Designing a minibinder against a GNAT family N-acetyltransferase

The target, a GNAT family N-acetyltransferase or one domain of it: MDSFDCGQENLNRYLQRYALMSQRSGAAQTYVGVADEEVIGYYSLVVSNVTYGDASARLKKGLSRNPVPVMLLARLATNLDWQEKGVGAGLLRDVMQRTVQVVDIAGVRAFIVHAKDDKAEAFYEHVDFIPSPTDPYHLYLLITDIRKTMQN

The starting binder, 82 residues long: MSILEKILKKYEELKKSSKFSVLPFLGKNVSEVLPRKENGELYLLVITKDGRSGFYKSFSVETEKELEKLVKIYEKLVKLYQ

Computed backbone of the complex, before any changes:
């Protein structure tokens, strides 16, 4: 893991030092993308919530005034040598599919991502994530919308 | 074009050329990895050193042969984390 470099030291350090401890404590689940028997990216997935007042009208429609249960893509990182080759999209596809499985056992309204910059934000909007009204770098998809696209 | 179709378009070459797979990151704690099929679905059964087990749905393989190859890849990764 010491060779993993996505160009962001806090994300490199998380995989190297903290991901396994978070997994064992139950605080986050980490998944690695692999090609050519190398780890070339990763994501971390967390159960979270959105304060009812901060949620968009669409996100809270039909819900009580409690925190809105969500799945959060807490981290997404791609090795520098593999950037611009679709690794981020492959990881995103995997985490979206995995998020839909949770609905079979727990209430989850939406899948949330946090864009680190304008490029990431534009990518998420390009694939139909909706910016939150209180922070355009927090984007969401409703589980129902994800499920509809997963049905073949 | 659906959300998944847009995403697939962006990683299509990677999917074809590099045998891209996504695996649970469990490190040294893994004791055994086995292929499993339940109700037409393909899983990794991962047994940890403390005796617990988990089923991890595979979204990157479509056949039992592909799942068996993925198990071998995961076994190699577990050794690399040591």
């Amino acid at each position: 893991m010491d060779s993993f470099d996505c160009g962001q030291e806090n994300l490199n350090r998380y995989l190297q030092r903290y991901a396994l401890m978070s997994q064992r404590s139950g605080a986050a689940q980490t998944y690695v993308g692999v090609a050519d028997e190398e780890v070339i990216g990763y994501y971390s997935l967390v159960v979270s919530n959105v304060t009812y007042g901060d949620a968009s009208a669409r996100l809270k429609k039909g819900l009580s005034r409690n925190p809105v249960p969500v799945m959060l893509l807490a981290r997404l990182a791609t090795n520098l040598d593999w950037q611009e080759k679709g690794v981020g999209a492959g990881l995103l596809r995997d985490v979206m599919q995995r998020t839909v499985q949770v609905v079979d056992i727990a209430g989850v309204r939406a899948f949330i991502v946090h864009a680190k910059d304008d490029k990431a934000e534009a990518f998420y909007e390009h694939v139909d994530f909706i910016p939150s009204p209180t922070d355009p770098y927090h984007l969401y998809l409703l589980i129902t919308d994800i499920r509809k696209t997963m049905q073949n | 074009m659906s959300i998944l179709e847009k995403i697939l378009k962006k990683y299509e070459e990677l999917k074809k050329s590099s045998k891209f797979s996504v695996l649970p990151f469990l490190g040294k704690n893994v004791s055994e990895v086995l292929p499993r099929k339940e109700n037409g679905e393909l899983y990794l059964l991962v047994i940890t050193k403390d005796g617990r087990s988990g089923f991890y749905k595979s979204f990157s393989v479509e056949t039992e042969k592909e799942l068996e190859k993925l198990v071998k890849i995961y076994e190699k990764l577990v050794k690399l984390y040591q």

The site centers on target strand Q29 to A35, which pairs with a binder strand. Target L15, A19 and L20 form a nonpolar patch on one side, and the target helix carrying G90, L91 and R98 lines the other. All structures and effects on binding here are a prediction model's presumably reasonable guesses, not measurements.

Each candidate modifies the baseline, the best design so far. Residues belong to the binder unless marked as the target's.

What do S21->Y and L26->Y do together? S21 pairs its backbone with target V34, and loop residue L26 touches target Q23.

Prediction: The candidate scores above the start and becomes the baseline. Y21 keeps the pairing, Y26 reaches target Q29 as well as Q23, and S18 gains a hydrogen bond to target D36. Tyrosine may suit those glutamines better than leucine, though the pair leaves the credit unresolved.

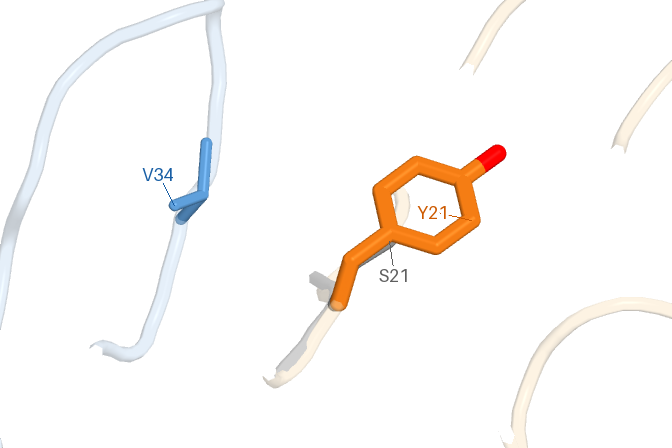
S21->Y beside target V34, with the old side chain gray, the new one orange and the target blue. In every panel, a dashed line is a polar contact in that particular model; the description keeps to bonds found in a majority of the models.

How do P24->E and Y26->L fare? Strand residue P24 rests on target Y31, while Y26 meets target Q23 and Q29.

Prediction: This is a large loss. E24 hydrogen-bonds to target Q29, but L26 only grazes target L20 and Q23. Losing proline's rigidity, tyrosine's reach or both may outweigh the new bond.

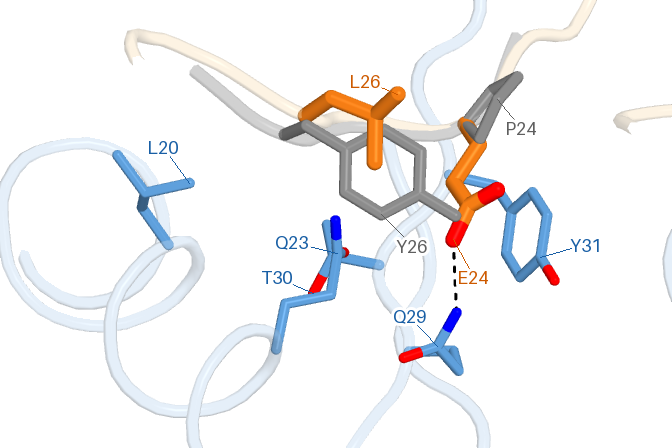
P24->E and Y26->L with target Q23, Q29 and Y31.

What about P24->T with F25->Y? P24 touches target Y31, and loop residue F25 nestles among target M1, L15, A19, L20, T30 and V32.

Prediction: The pair scores below the baseline. Both residues keep their neighbors, and Y25 hydrogen-bonds to the backbone of target L15. A hydroxyl in this greasy pocket may be costly, as may a more flexible strand.

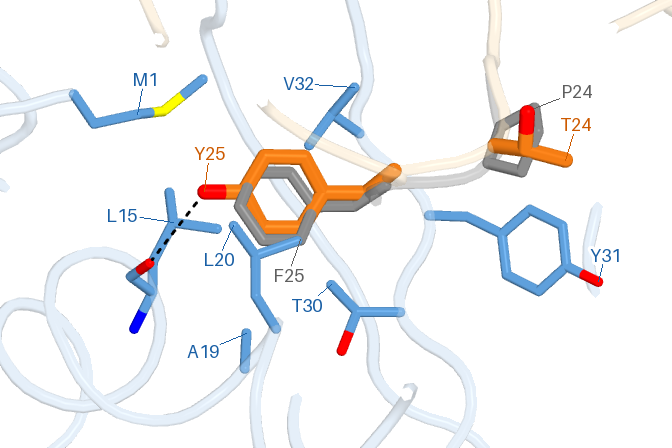
F25->Y and P24->T with target L15, A19, L20 and Y31.

Y11, in the first helix, lies against target G90 and R93, and P24 against target Y31. What follows from Y11->L and P24->F?

Prediction: A large loss follows. The model cannot place the binder reliably, so no contacts explain which substitution matters.

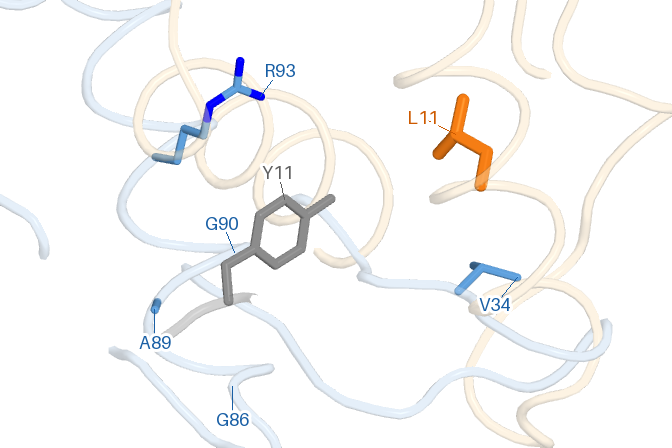
Y11->L overlaid on the baseline pose, near target G90 and R93.

What happens with F20->I and D50->Q, both in loops? F20 contacts target G33, I40, V87, G90 and L91, and D50 forms a salt bridge with target R24.

Prediction: The candidate scores below the baseline. I20 retains only target I40, and the salt bridge disappears. Isoleucine probably underfills the space beside the target glycines, although the lost charge could also contribute.

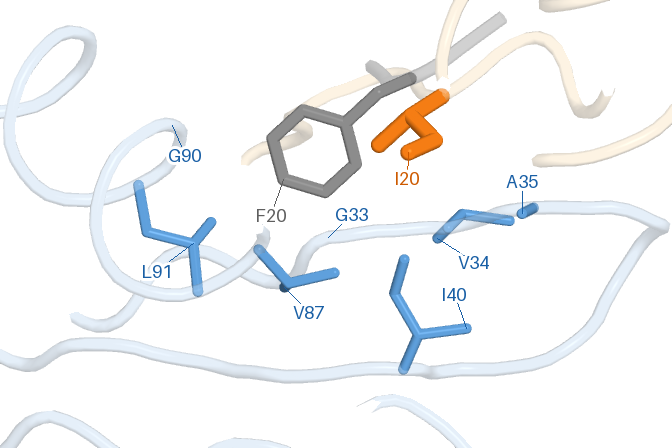
F20->I among target G33, I40, V87, G90 and L91.

How does Y11->H do alone, replacing the ring against target G90 and R93?

Prediction: It scores about level with the baseline, which keeps Y11. H11 touches target A89 and G90 and hydrogen-bonds to the backbone of target G86, suggesting that a smaller polar ring can serve here.

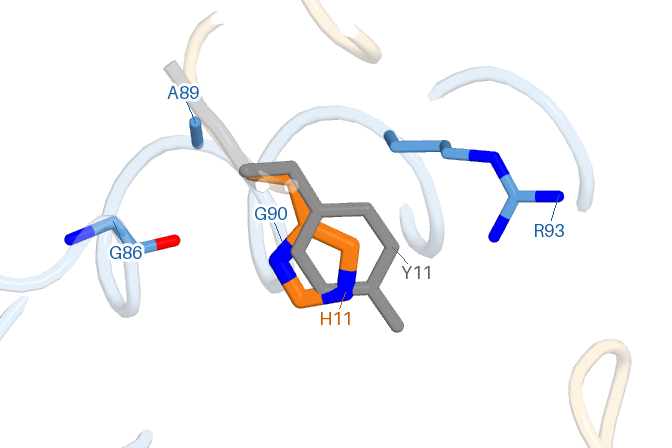
Y11->H with target G86, A89, G90 and R93.

I7, in the first helix, sits among target A89, L92, R93, M96 and V127, and P24 meets target Y31. What do I7->Q and P24->A bring?

Prediction: They bring a large loss. A24 still meets target Y31, but the helix shifts, leaving Q7 skimming target E84, G86 and A89. A polar amide plausibly suits the mostly nonpolar patch poorly, though its effect is not isolated.

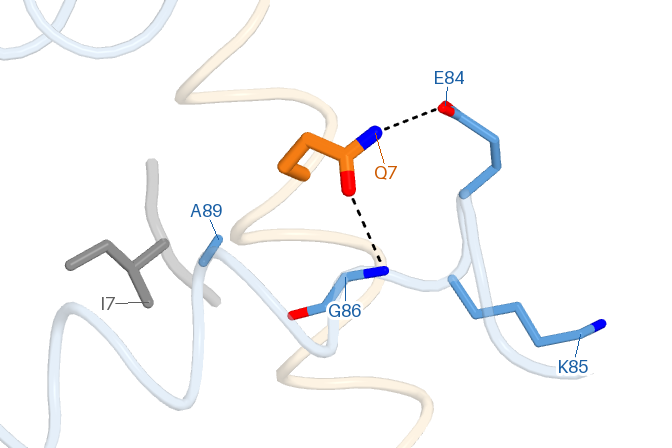
I7->Q near target E84, G86 and A89, with the old binder overlaid on the new pose.

What does F25->Q do in the pocket lined by target M1, L15, A19, L20, T30 and V32?

Prediction: It scores below the baseline. Q25 keeps its backbone pairing but touches only target L20 and T30. The pocket appears to favor a large hydrophobic ring.

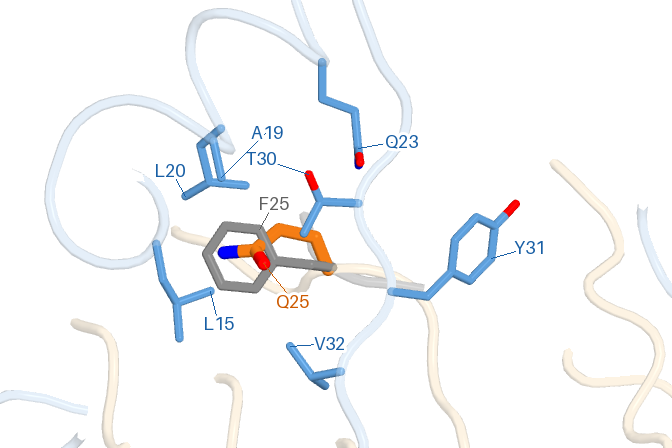
F25->Q with target L15, A19, L20, T30 and V32.

L23 pairs its backbone with target V32, and F25 fills the neighboring pocket. How do L23->F and F25->I compare?

Prediction: The pair scores far below the baseline. F23 rests on target V32 and V34, but I25 misses target L15 and A19. Hydrophobicity without reach may be insufficient at position 25, and F23 may carry its own cost.

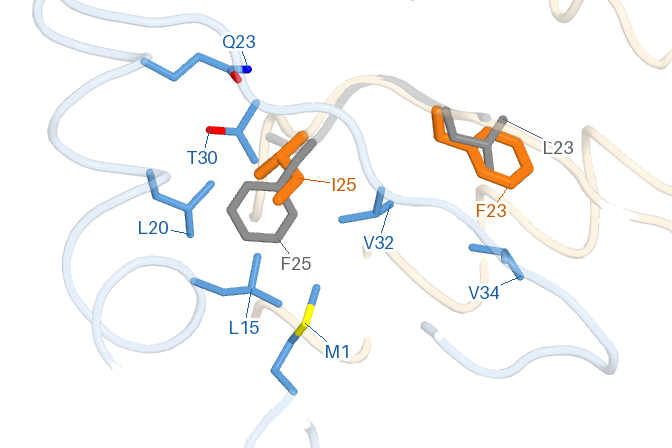
F25->I and L23->F with target L15, L20, V32 and V34.

Loop residue S58 has no consistent target contact. What comes of S58->Q?

Prediction: The result is a gain, and Q58 joins the baseline. It just brushes target R98, while Y56 loses its hydrogen bond to that arginine. These contacts do not clearly explain the gain.

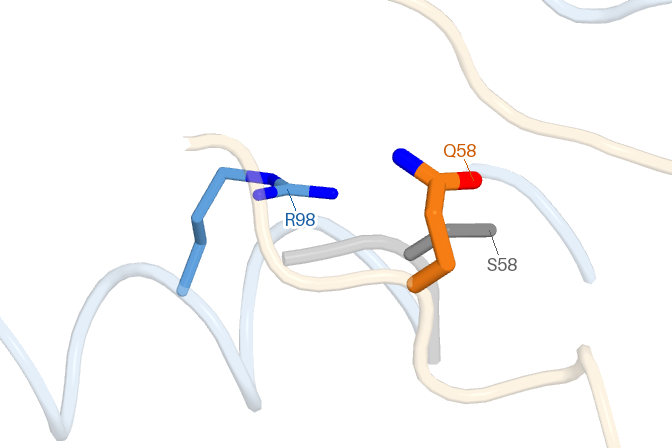
S58->Q beside target R98.

What about K19->G with L80->K? Loop residue K19 grazes target V34, A35 and D36, and L80, in the second helix, has no lasting target contact.

Prediction: This candidate scores above the baseline and replaces it. K80 lightly touches target E37 and E38, S18 gains a backbone hydrogen bond with target D36, and I3 and I7 settle against target H126 and F123. Glycine may ease the turn into the strand, and lysine may complement the acidic patch, but their effects are not separated.

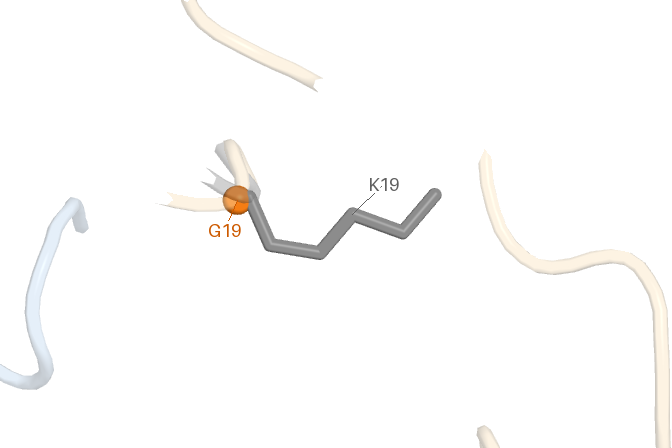
K19->G, with no target residue close enough to draw.

K10, in the first helix, hydrogen-bonds to the backbone of target E84, and Y21 pairs with target V34. What do K10->R and Y21->N do?

Prediction: They produce a large loss. No dependable binding pose emerges, leaving the cause open.

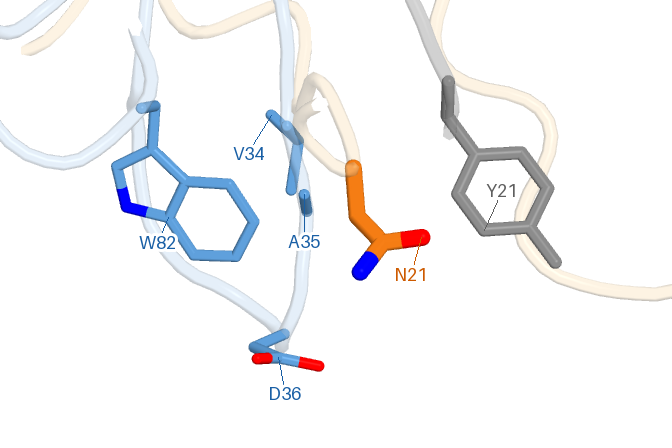
Y21->N overlaid on the baseline pose, near target V34, D36 and W82.

How do V22->I and F59->R fare? Strand residue V22 touches target Y31 and D94, and loop residue F59 lies along target Q97, R98 and Q101.

Prediction: Together they score below the baseline. I22 trades target Y31 for L91, and R59 keeps only target Q97. Extra bulk in the strand or a positive charge near target R98 could be responsible.

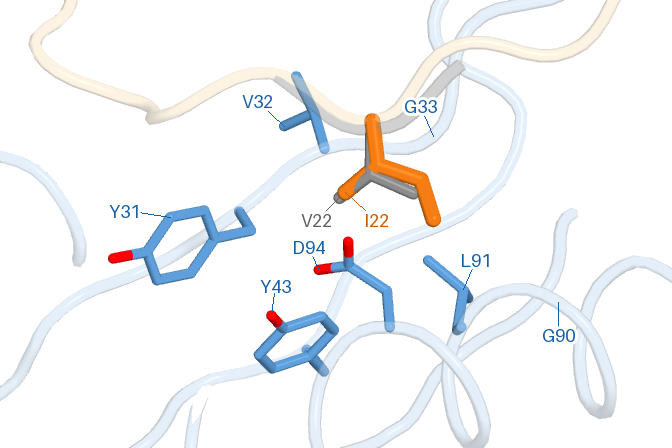
V22->I with target Y31, L91 and D94.

K80 makes only glancing contact with target E37 and E38. What follows from K80->W?

Prediction: It scores far below the baseline. W80 contacts target M1 and L15 in an altered pose, and S18 loses a hydrogen bond to target D36. The bulky ring may draw the binder out of position while giving up a favorable charge.

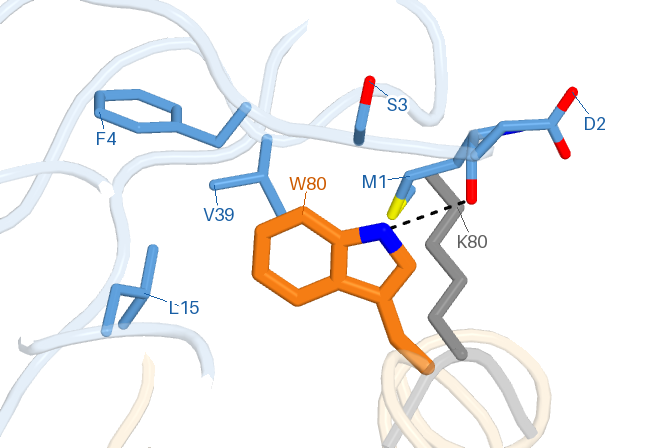
K80->W near target M1 and L15, with the old binder overlaid on the new pose.

Y21 bonds to target V34 through its backbone. What does Y21->A do?

Prediction: The substitution is a loss. The pairing survives, but the hydrogen bond from S18 to target D36 that arrives with the first candidate disappears. Tyrosine may support this region indirectly.

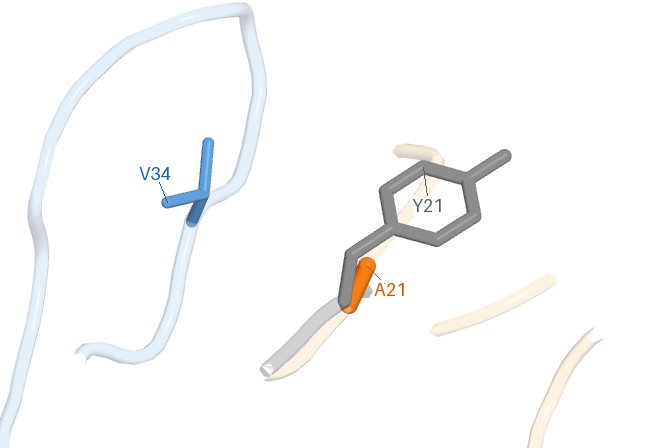
Y21->A beside target V34.

In another binder strand, Y56 touches target Y31, while K57 touches target Q101 and bonds through its backbone to target R98. What happens with Y56->K and K57->P?

Prediction: The candidate scores far below the baseline. Neither new residue holds a target contact. Removing the ring sacrifices packing, and proline may distort the strand.

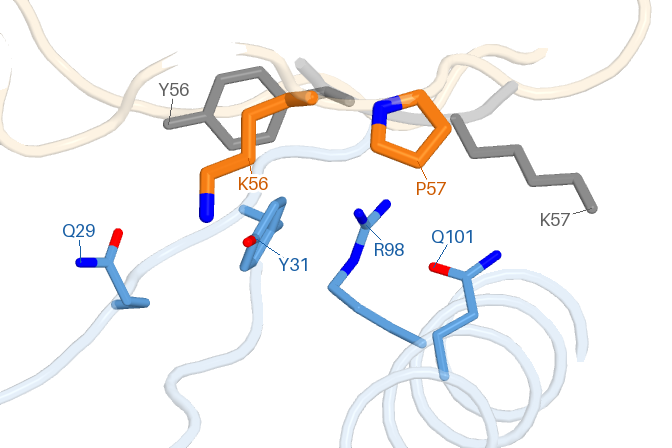
Y56->K and K57->P with target Y31, R98 and Q101.

What about V22->N with L23->F? V22 meets target Y31 and D94, while L23 pairs with target V32 and touches target V34.

Prediction: The loss is large, and the binder's placement is too uncertain to read contacts. Both candidates containing F23 fare poorly, but neither isolates it, and burying a polar N22 could also hurt.

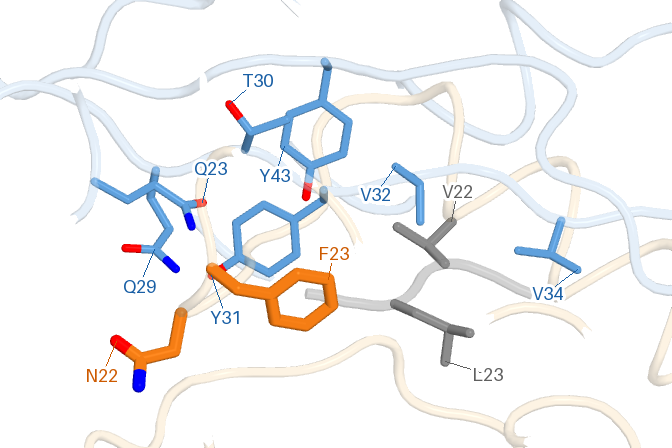
V22->N and L23->F overlaid on the baseline pose, near target Y31, V32 and V34.

Y26 now hydrogen-bonds to target Q29. How does Y26->T compare?

Prediction: It scores below the baseline. T26 merely brushes target L20 and Q23. Like leucine, threonine seems too short to reach target Q29.

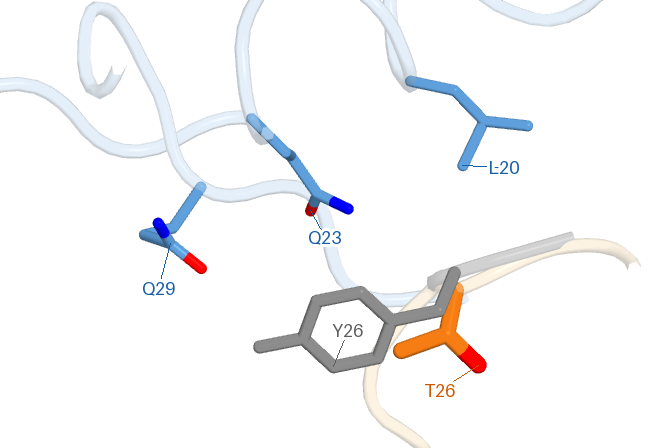
Y26->T with target L20, Q23 and Q29.

The best design carries K19->G, S21->Y, L26->Y, S58->Q and L80->K, a large predicted gain over the start.

Its sequence: MSILEKILKKYEELKKSSGFYVLPFYGKNVSEVLPRKENGELYLLVITKDGRSGFYKQFSVETEKELEKLVKIYEKLVKKYQ

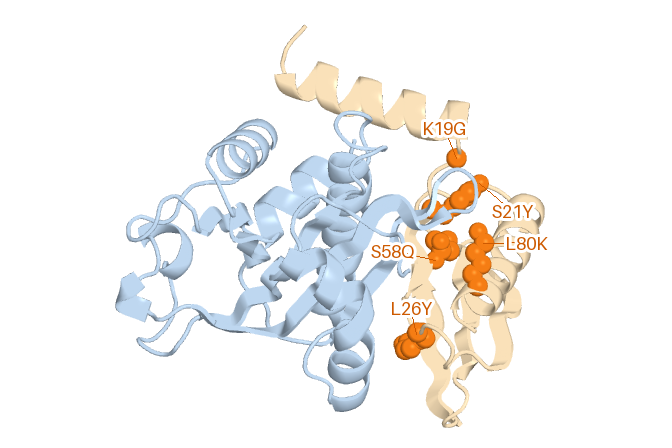
The final complex, with the target pale blue, the binder pale orange and side chains that differ from the start as orange spheres.

The predictions favor a binder whose backbone pairs with target T30, V32, V34 and D36, anchored by hydrophobic rings at either end of its strand. F25 fills the pocket by target L15 and A19, and F20 covers target G33 and G90. Single substitutions support phenylalanine at 25, tyrosine at 21 and 26, glutamine at 58, and lysine over tryptophan at 80. Position 11 accepts tyrosine or histidine.

Paired substitutions give less certain support for G19, F20, nonpolar I7, the compact V22, L23 and P24 stretch, and aromatic Y56 and F59. The predictions discourage smaller or more polar anchors, proline in the strand at 57, and bulky replacements that win new contacts at the expense of existing ones.